The target was an RNA-binding S4 domain-containing protein from Bacteroidota, possibly just one domain of it, and the binder was an antibody Fv.

Target sequence: MKTQFPLRKDQEYIHLIQLLKATNMVDNGALAQELVVEGEVKVNGEVEYQKRKKIRKGDKVEIWEEVIEVI

Starting Fv, with each chain numbered sequentially: VH: QVQLQESGPGLVKPSETLSLTCTVSGGSVSSIIYYWGWIRQPPGKGLEWIGSIDHSGSTYYNPSLKSRVTISVDTSKNQFSLKMNSMTAADTAVYYCARLPSGFIRERPERRPTYFDYWGQGTLVTVSS VL: QSALTQPPSVSGAPGQRVAISCTGSSANIGAGNSVHWYQQLPRTAPKLLIYGNSMRASGVPDRFSGSQSGTSASLVITGLQPEDEADYFCQSAEGNGNVLVFGTGTKVTVL

In silico complex, binder last:
């Protein structure tokens, strides 16, 4: 399932954990952190372990069957 | 990297109870983002899901087997287990344990993942008269 | 338990394309449940190949692709290779994802 997430016009990036919460992938930070720690999150095709990875326009974030395109 | 290993008797007498254990390494059975499942395969035949359990102990069973199946978790040993009562020759199969992603990365249970991403090697259980 | 229907076997020469169908019903695939695919090499455990209808598991070559339409799904192997000779199973869910169902299995033979 694909979700498009627009950054605000004055926003250069969003942190990975905040993106997961803002897109309703998780309802709290503990779940977001565990997804990242367990290696279930990919950024641009590569597993990402940095919880506060800066996600910018054009990045693609994948969790299981979910795909987030940041625009 | 998570690894799963089945253990238990390879031979069970008819009418007795099968007891299998899956030991998890490289991961935790108490993880809030995974379920743990059992699947079986009679020799030369297809796959049949038996049941699954989550970190909280909630269980989901194949309706055709539910009356005689119990799945449990032992967090202190990092294991989960299968008990199946009233074994017959039709229950002879390779039994696999496997991991599933959790259904609650979203507040929409209808969109949870339903696939097995890592499997154990399998253990043959023969029911002989 | 319900099963998803697959052809018992398909075959192809090296380099060819083969397709494996997975036929379900309104209770499973037709209810919006995703279809997953597993490869089982001889005398080994199944291995996840495709999940979420079309997503390849880690390390799976792009010659494997999956799709879903209506109550059915398909696994396509292009550029068929001898190591692709295996059993392939589709899998989906019923009961709002609480009941998991496997397909009947397909043996792929490389000629």
């Amino acid at each position: 399932m694909k979700t498009q997430f627009p950054l605000r016009k004055d926003q250069e990036y969003i942190h990975l954990i905040q993106l997961l919460k803002a897109t309703n992938m998780v309802d709290n930070g503990a779940l977001a952190q565990e997804l990242v720690v367990e290696g279930e999150v990919k950024v641009n095709g590569e597993v990402e372990y940095q919880k506060r990875k800066k996600i910018r326009k054009g990045d693609k974030v994948e969790i299981w069957e979910e795909v987030i395109e940041v625009i | 990297q998570v690894q799963l290993q089945e253990s238990g008797p390879g031979l069970v007498k008819p009418s007795e109870t099968l007891s299998l254990t899956c030991t998890v390494s490289g991961g935790s059975v108490s993880s809030i983002i995974y379920y743990w499942g059992w699947i079986r395969q009679p020799p030369g035949k297809g796959l049949e899901w038996i049941g699954s359990i989550d970190h909280s102990g909630s269980t989901y069973y194949n309706p055709s087997l539910k009356s005689r199946v119990t799945i449990s978790v032992d967090t202190s040993k990092n294991q989960f287990s299968l008990k199946m009562n009233s074994m017959t020759a039709a229950d002879t199969a390779v039994y696999y344990c496997a991991r599933l992603p959790s259904g609650f990365i979203r507040e929409r249970p209808e969109r949870r993942p339903t696939y097995f991403d890592y499997w154990g090697q399998g253990t043959l259980v023969t029911v002989s008269s | 338990q319900s099963a998803l229907t697959q052809p018992p076997s398909v075959s192809g020469a090296p380099g060819q394309r083969v397709a494996i169908s997975c036929t379900g019903s309104s209770a499973n695939i037709g209810a919006g449940n995703s279809v997953h695919w597993y490869q089982q090499l001889p005398r080994t455990a199944p291995k996840l190949l495709i999940y979420g209808n079309s997503m390849r598991a880690s390390g799976v070559p792009d010659r494997f692709s999956g799709s879903q339409s209506g109550t059915s799904a398909s696994l396509v192997i292009t550029g068929l290779q001898p190591e692709d000779e295996a059993d392939y199973f589709c899998q989906s869910a019923e009961g709002n994802g609480n009941v998991l169902v496997f397909g009947t299995g397909t043996k792929v033979t490389v000629l």

The site combined a helical face of the target, carrying L31, E34, L35 and E38, with loops around M25, E40 and W64, so it offered both acidic and hydrophobic surface. Heavy CDR1 lay against the helix, heavy CDR3 reached M25, E40 and W64, and the light chain met W64 and E65. All structures and binding effects described here were computed, not measured in the laboratory.

In trial 1, the variant with heavy S31->G, F104->L and P109->G was predicted to engage the target more strongly than the starting design. Heavy F104 had only grazed target L31, whereas the leucine settled against target M25, I63, W64 and E66, and neighbouring heavy I105 gained a backbone hydrogen bond to M25. Heavy G31 gave up a hydrogen bond to target E34, and position 109 had no lasting contact either way. Better hydrophobic packing seemed the likeliest cause, though the mutations were not separated. This became the current lead.

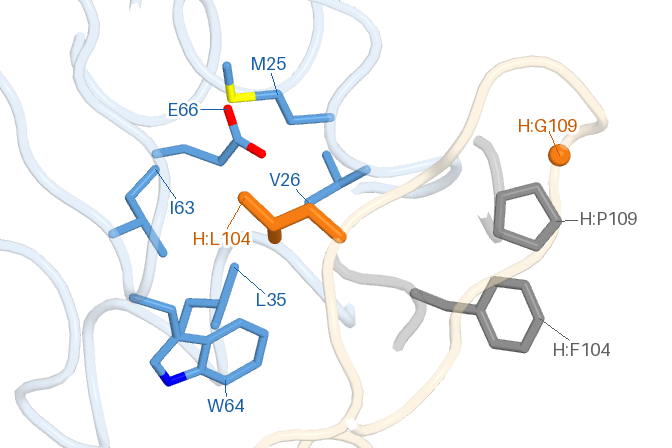
Heavy F104->L and P109->G near target M25, I63 and W64, with the old binder laid onto the new pose (old side chains gray, new ones orange, target residues blue). Here and below, any dashes link polar atoms that lie close in one sampled model; some don't hold up in repeat predictions, and the text doesn't count them.

In trial 2, heavy G103->S with light S34->R and G52->T sharply reduced predicted binding. No reliable pose emerged. In the current lead, light S34 hydrogen-bonded to target E65 and the two glycines skimmed W64 and E65, so larger residues may have crowded that loop.

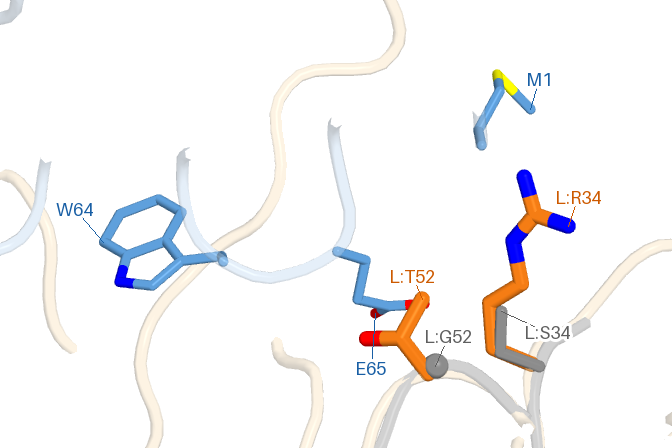
Light S34->R and G52->T beside target W64 and E65, with the variant laid onto the earlier pose.

When trial 3 introduced heavy G31->Y and I32->Y with light G52->T, the modelled complex was far weaker. Heavy I32 had rested on target A30, L31 and E34, but the variant could not be placed confidently. Two adjacent rings might have been too bulky for the helix, although light G52->T, shared with trial 2, was also a suspect.

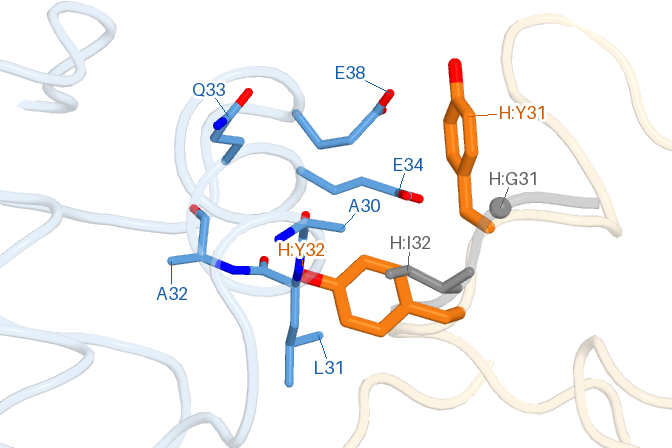
Heavy I32->Y and G31->Y by target A30, L31 and E34, with the variant laid onto the earlier pose.

Heavy G31->L, I32->R and Y34->F, in trial 4, left the Fv about as good a predicted binder as the current lead. The new leucine packed on target E34 and E38, while the arginine kept the contact with target L31 and the backbone hydrogen bond to E34. The phenylalanine still touched target E40 but lacked the hydroxyl to bond with it. Gains and losses may have cancelled, and the set was not kept.

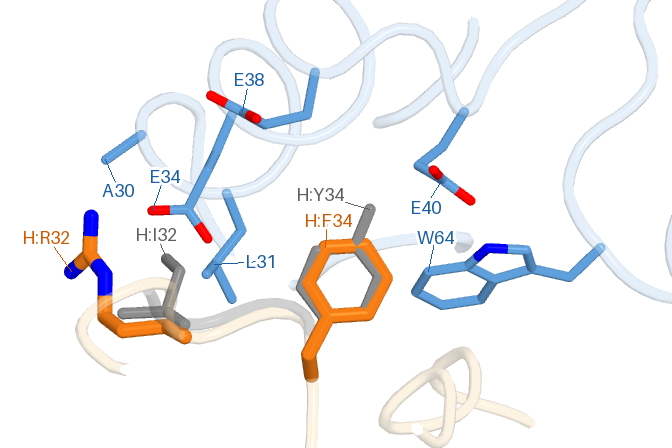
Heavy I32->R and Y34->F with target L31, E34, E38 and E40.

Trial 5 combined heavy I105->V, R111->Y and Y115->M with light Y51->V, and computed engagement fell far below that of the current lead. Heavy I105 had lain along target M25, V26 and D27, heavy R111 on L31, and light Y51 on W64 and E65, which heavy Y115 also brushed. Disturbing several supports at once may explain why no dependable pose remained.

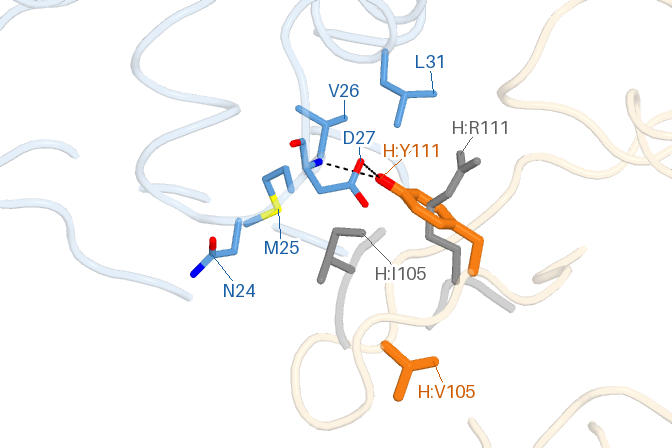
Heavy R111->Y and I105->V near target M25, V26, D27 and L31.

With heavy D117->Q alone, in trial 6, the complex was expected to be more stable. The aspartate had held a negative charge close to target E40, and the neutral glutamine hydrogen-bonded to that same carboxylate. Some packing shifted elsewhere, but trading repulsion for a hydrogen bond was the natural explanation. The mutation joined the current lead.

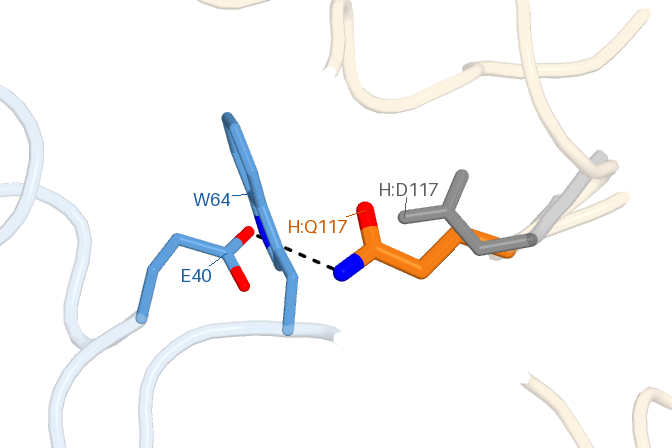
Heavy D117->Q with target E40 and W64.

The trial 7 variant, carrying heavy I32->P and Y115->Q with light G52->P, was predicted to engage much less strongly than the current lead. Its placement on the target was uncertain. Heavy I32 had made a backbone hydrogen bond to target E34, and proline, which restricts the backbone and has no amide hydrogen, could have disrupted it. The other two positions had only skirted the target's W64 loop.

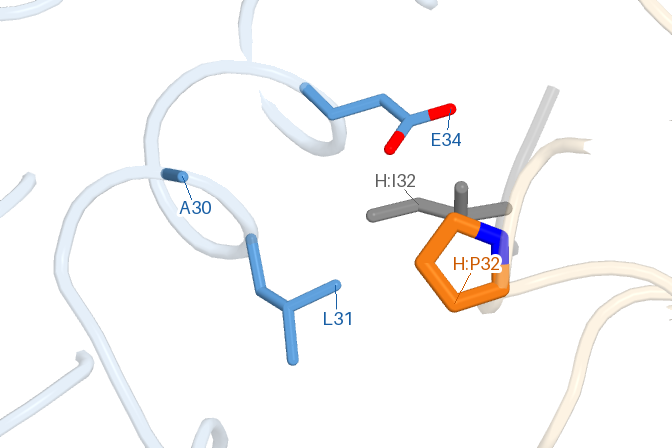
Heavy I32->P against target A30, L31 and E34.

In trial 8, heavy Y34->F, P101->Y, L104->F and E107->V greatly reduced modelled binding. There was no trustworthy pose to inspect. Heavy P101 and L104 had both packed on target W64, where two rings may have fitted poorly. The set also removed the hydroxyl that bonded to target E40, a loss tolerated in trial 4, and a charge near E66.

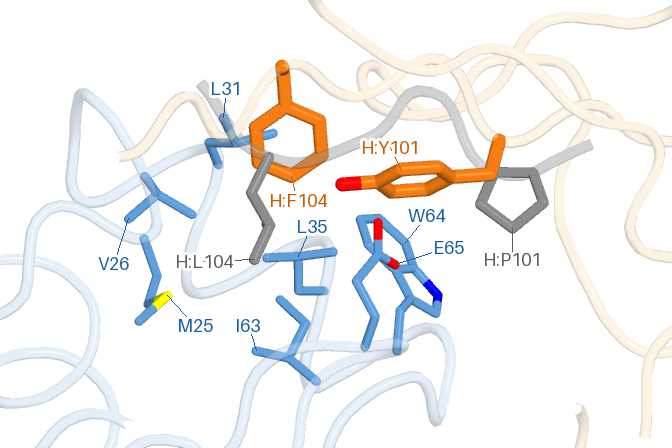
Heavy L104->F and P101->Y around target M25, I63 and W64.

When heavy Y60->N was introduced in trial 9, the predicted complex was essentially no different. Neither residue at this CDR2 position made sustained contact with the target, and the loss of heavy I105 packing on target D27 had no evident cost. The tyrosine stayed.

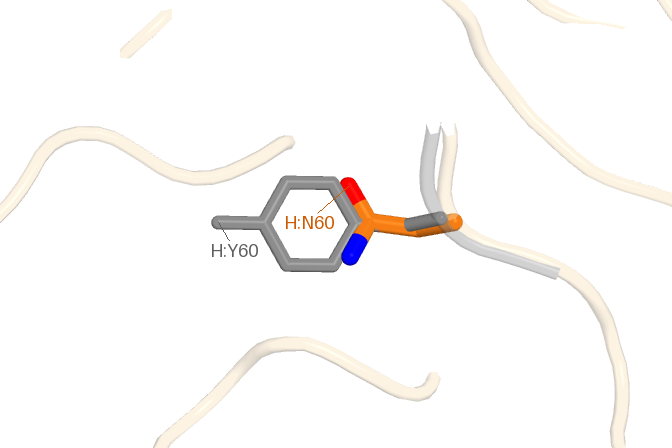
Heavy Y60->N, with no target residue close enough to draw.

Heavy P101->F, I105->K and Q117->N, in trial 10, left the Fv a far weaker predicted binder. The original residues had contacted target W64, D27 and E40, respectively, and the variant found no convincing pose. Lysine might have suited D27, but asparagine could have been too short to reach E40, and a ring at heavy 101 again accompanied a large loss.

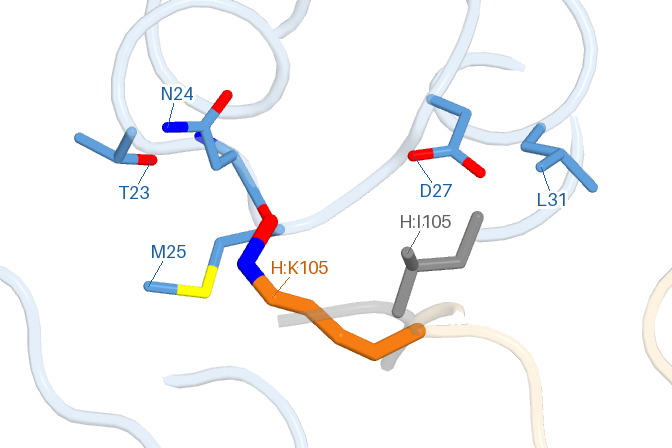
Heavy I105->K near target N24, M25 and D27.

Trial 11 brought heavy G31->S, I32->L and I105->W with light S54->D, and computed engagement improved on the current lead. The restored serine regained its hydrogen bond to target E34, and heavy L32 packed on target L31 and E34 while keeping its backbone bond. Heavy W105 covered target V26 as well as D27 and bonded backbone to backbone with M25, as heavy R106 now did with N24. Such pairing plausibly anchored CDR3, though no mutation could be credited alone. Light D54 made no persistent contact. All four were carried forward.

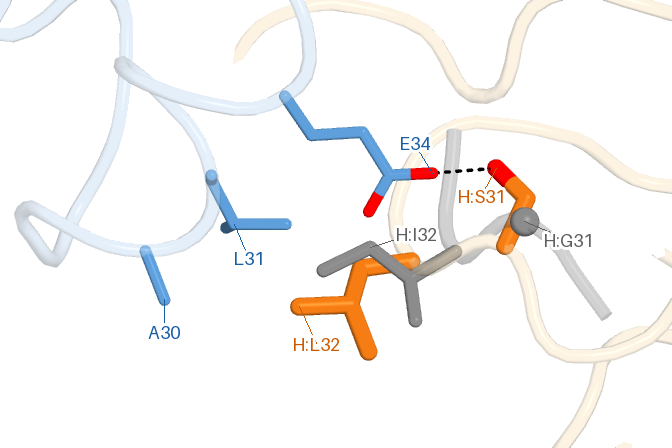
Heavy I32->L and G31->S against target A30, L31 and E34.

With heavy I33->T, S102->T and Y115->D, in trial 12, the complex was expected to be much less stable. Heavy I33 had spanned target E34, L35, E38 and W64; threonine added hydrogen bonds to E34 but no longer packed on E34 or E38. Heavy T102 stayed marginal, D115 put a negative charge beside target E65, and Q117 lost its bond to E40. The new polar contacts apparently could not offset the repulsion and lost interactions.

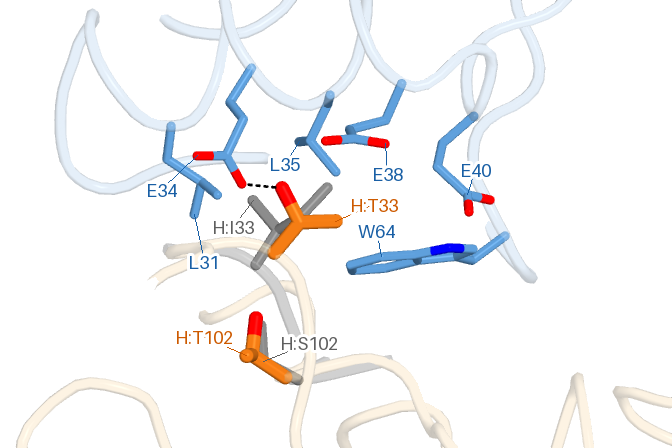
Heavy I33->T and S102->T with target E34, L35, E38 and W64.

The heavy E107->L variant of trial 13 was predicted to engage about as strongly as the current lead. It removed a like charge near target E66, and heavy R111 gained a salt bridge to D27. However, the glutamate had also packed on E66, which the leucine scarcely reached, perhaps cancelling the benefit. The glutamate was retained.

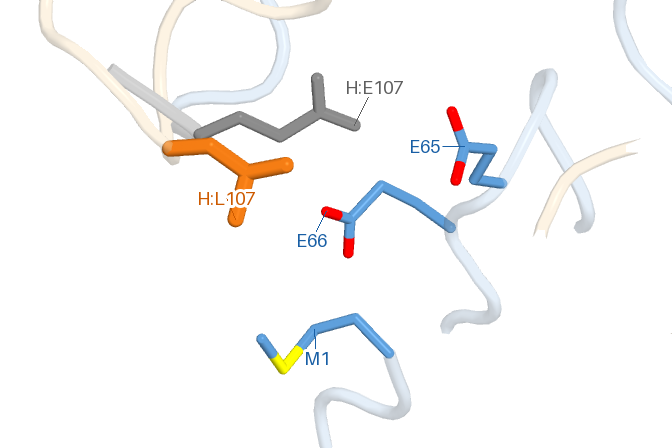
Heavy E107->L near target M1, E65 and E66.

In trial 14, heavy L32->I, S102->V, L104->Y and E107->Y cut predicted binding steeply. Heavy Y104 touched target N24 and W64 but abandoned M25, I63 and E66, while heavy W105 lost its backbone bond to M25. Heavy I32 kept only target L31, and Y107 made no steady contact. A new backbone bond from heavy V102 to target W64 seemed too little to compensate for the loosened CDR3.

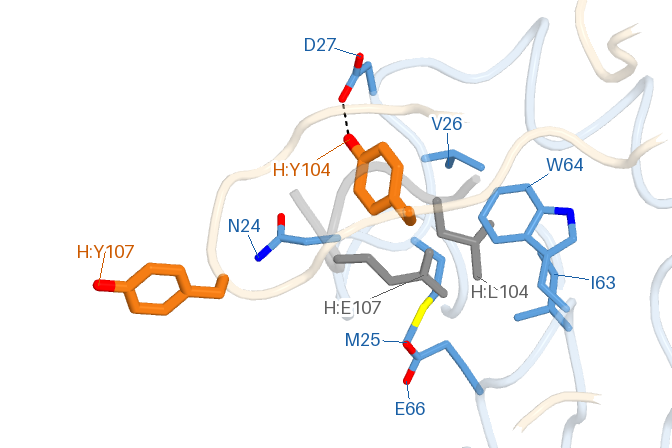
Heavy L104->Y and E107->Y with target N24, M25, I63, W64 and E66.

When trial 15 introduced heavy I33->F, G103->P, L104->W and E107->Q, the modelled complex was weaker. The pose shifted, and heavy W104 and Q107 lost regular contact with the target. Heavy F33 exchanged target W64 for L31, heavy P103 picked up W64, and heavy S31 and L32 lost their hydrogen bonds to E34. As with the other rings at heavy 104, tryptophan appeared unable to sit where leucine had.

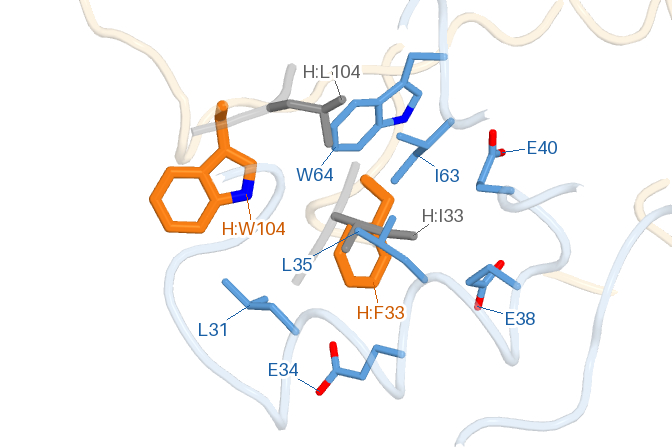
Heavy I33->F and L104->W with target L31, E34, L35 and W64.

The best design was therefore that of trial 11, predicted to bind far better than the start and with a confidently modelled interface. It carried heavy I32->L, F104->L, I105->W, P109->G and D117->Q, plus light S54->D.

Final sequence: VH: QVQLQESGPGLVKPSETLSLTCTVSGGSVSSLIYYWGWIRQPPGKGLEWIGSIDHSGSTYYNPSLKSRVTISVDTSKNQFSLKMNSMTAADTAVYYCARLPSGLWRERGERRPTYFQYWGQGTLVTVSS VL: QSALTQPPSVSGAPGQRVAISCTGSSANIGAGNSVHWYQQLPRTAPKLLIYGNDMRASGVPDRFSGSQSGTSASLVITGLQPEDEADYFCQSAEGNGNVLVFGTGTKVTVL

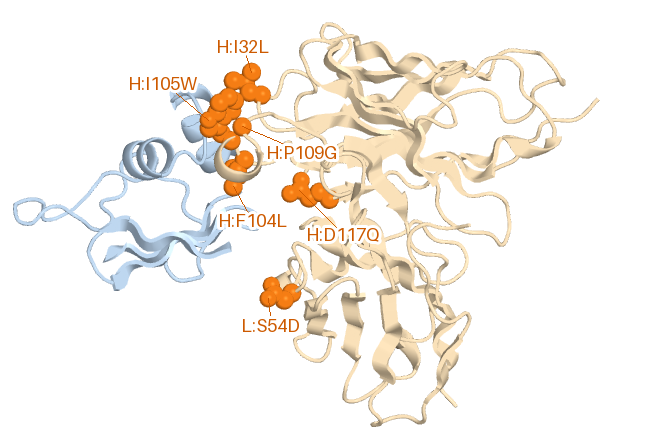
The final complex, with the target pale blue, the binder pale orange and side chains that differ from the start as orange spheres.

Overall, the predictions favored compact hydrophobic residues around target W64: heavy I33 bridging to the helix, P101 on the ring and L104 reaching M25 and I63, with light Y51 alongside. They favored backbone pairing of heavy W105 and R106 with target M25 and N24, and leucine at heavy 32 against target L31. The acidic surface was best met by hydrogen-bond donors and a complementary charge: heavy S31 for E34, heavy Y34, R99 and Q117 for E40, and light S34 for E65.

The predictions argued against an acid near target E40 and probably at heavy 115 near E65, although removing the one near E66 gained nothing. They also disfavored rings at heavy 101 or 104 and replacement of light G52. Of these preferences, only glutamine over aspartate at heavy 117 was shown by a single mutation; the rest were inferred from contacts and combined changes.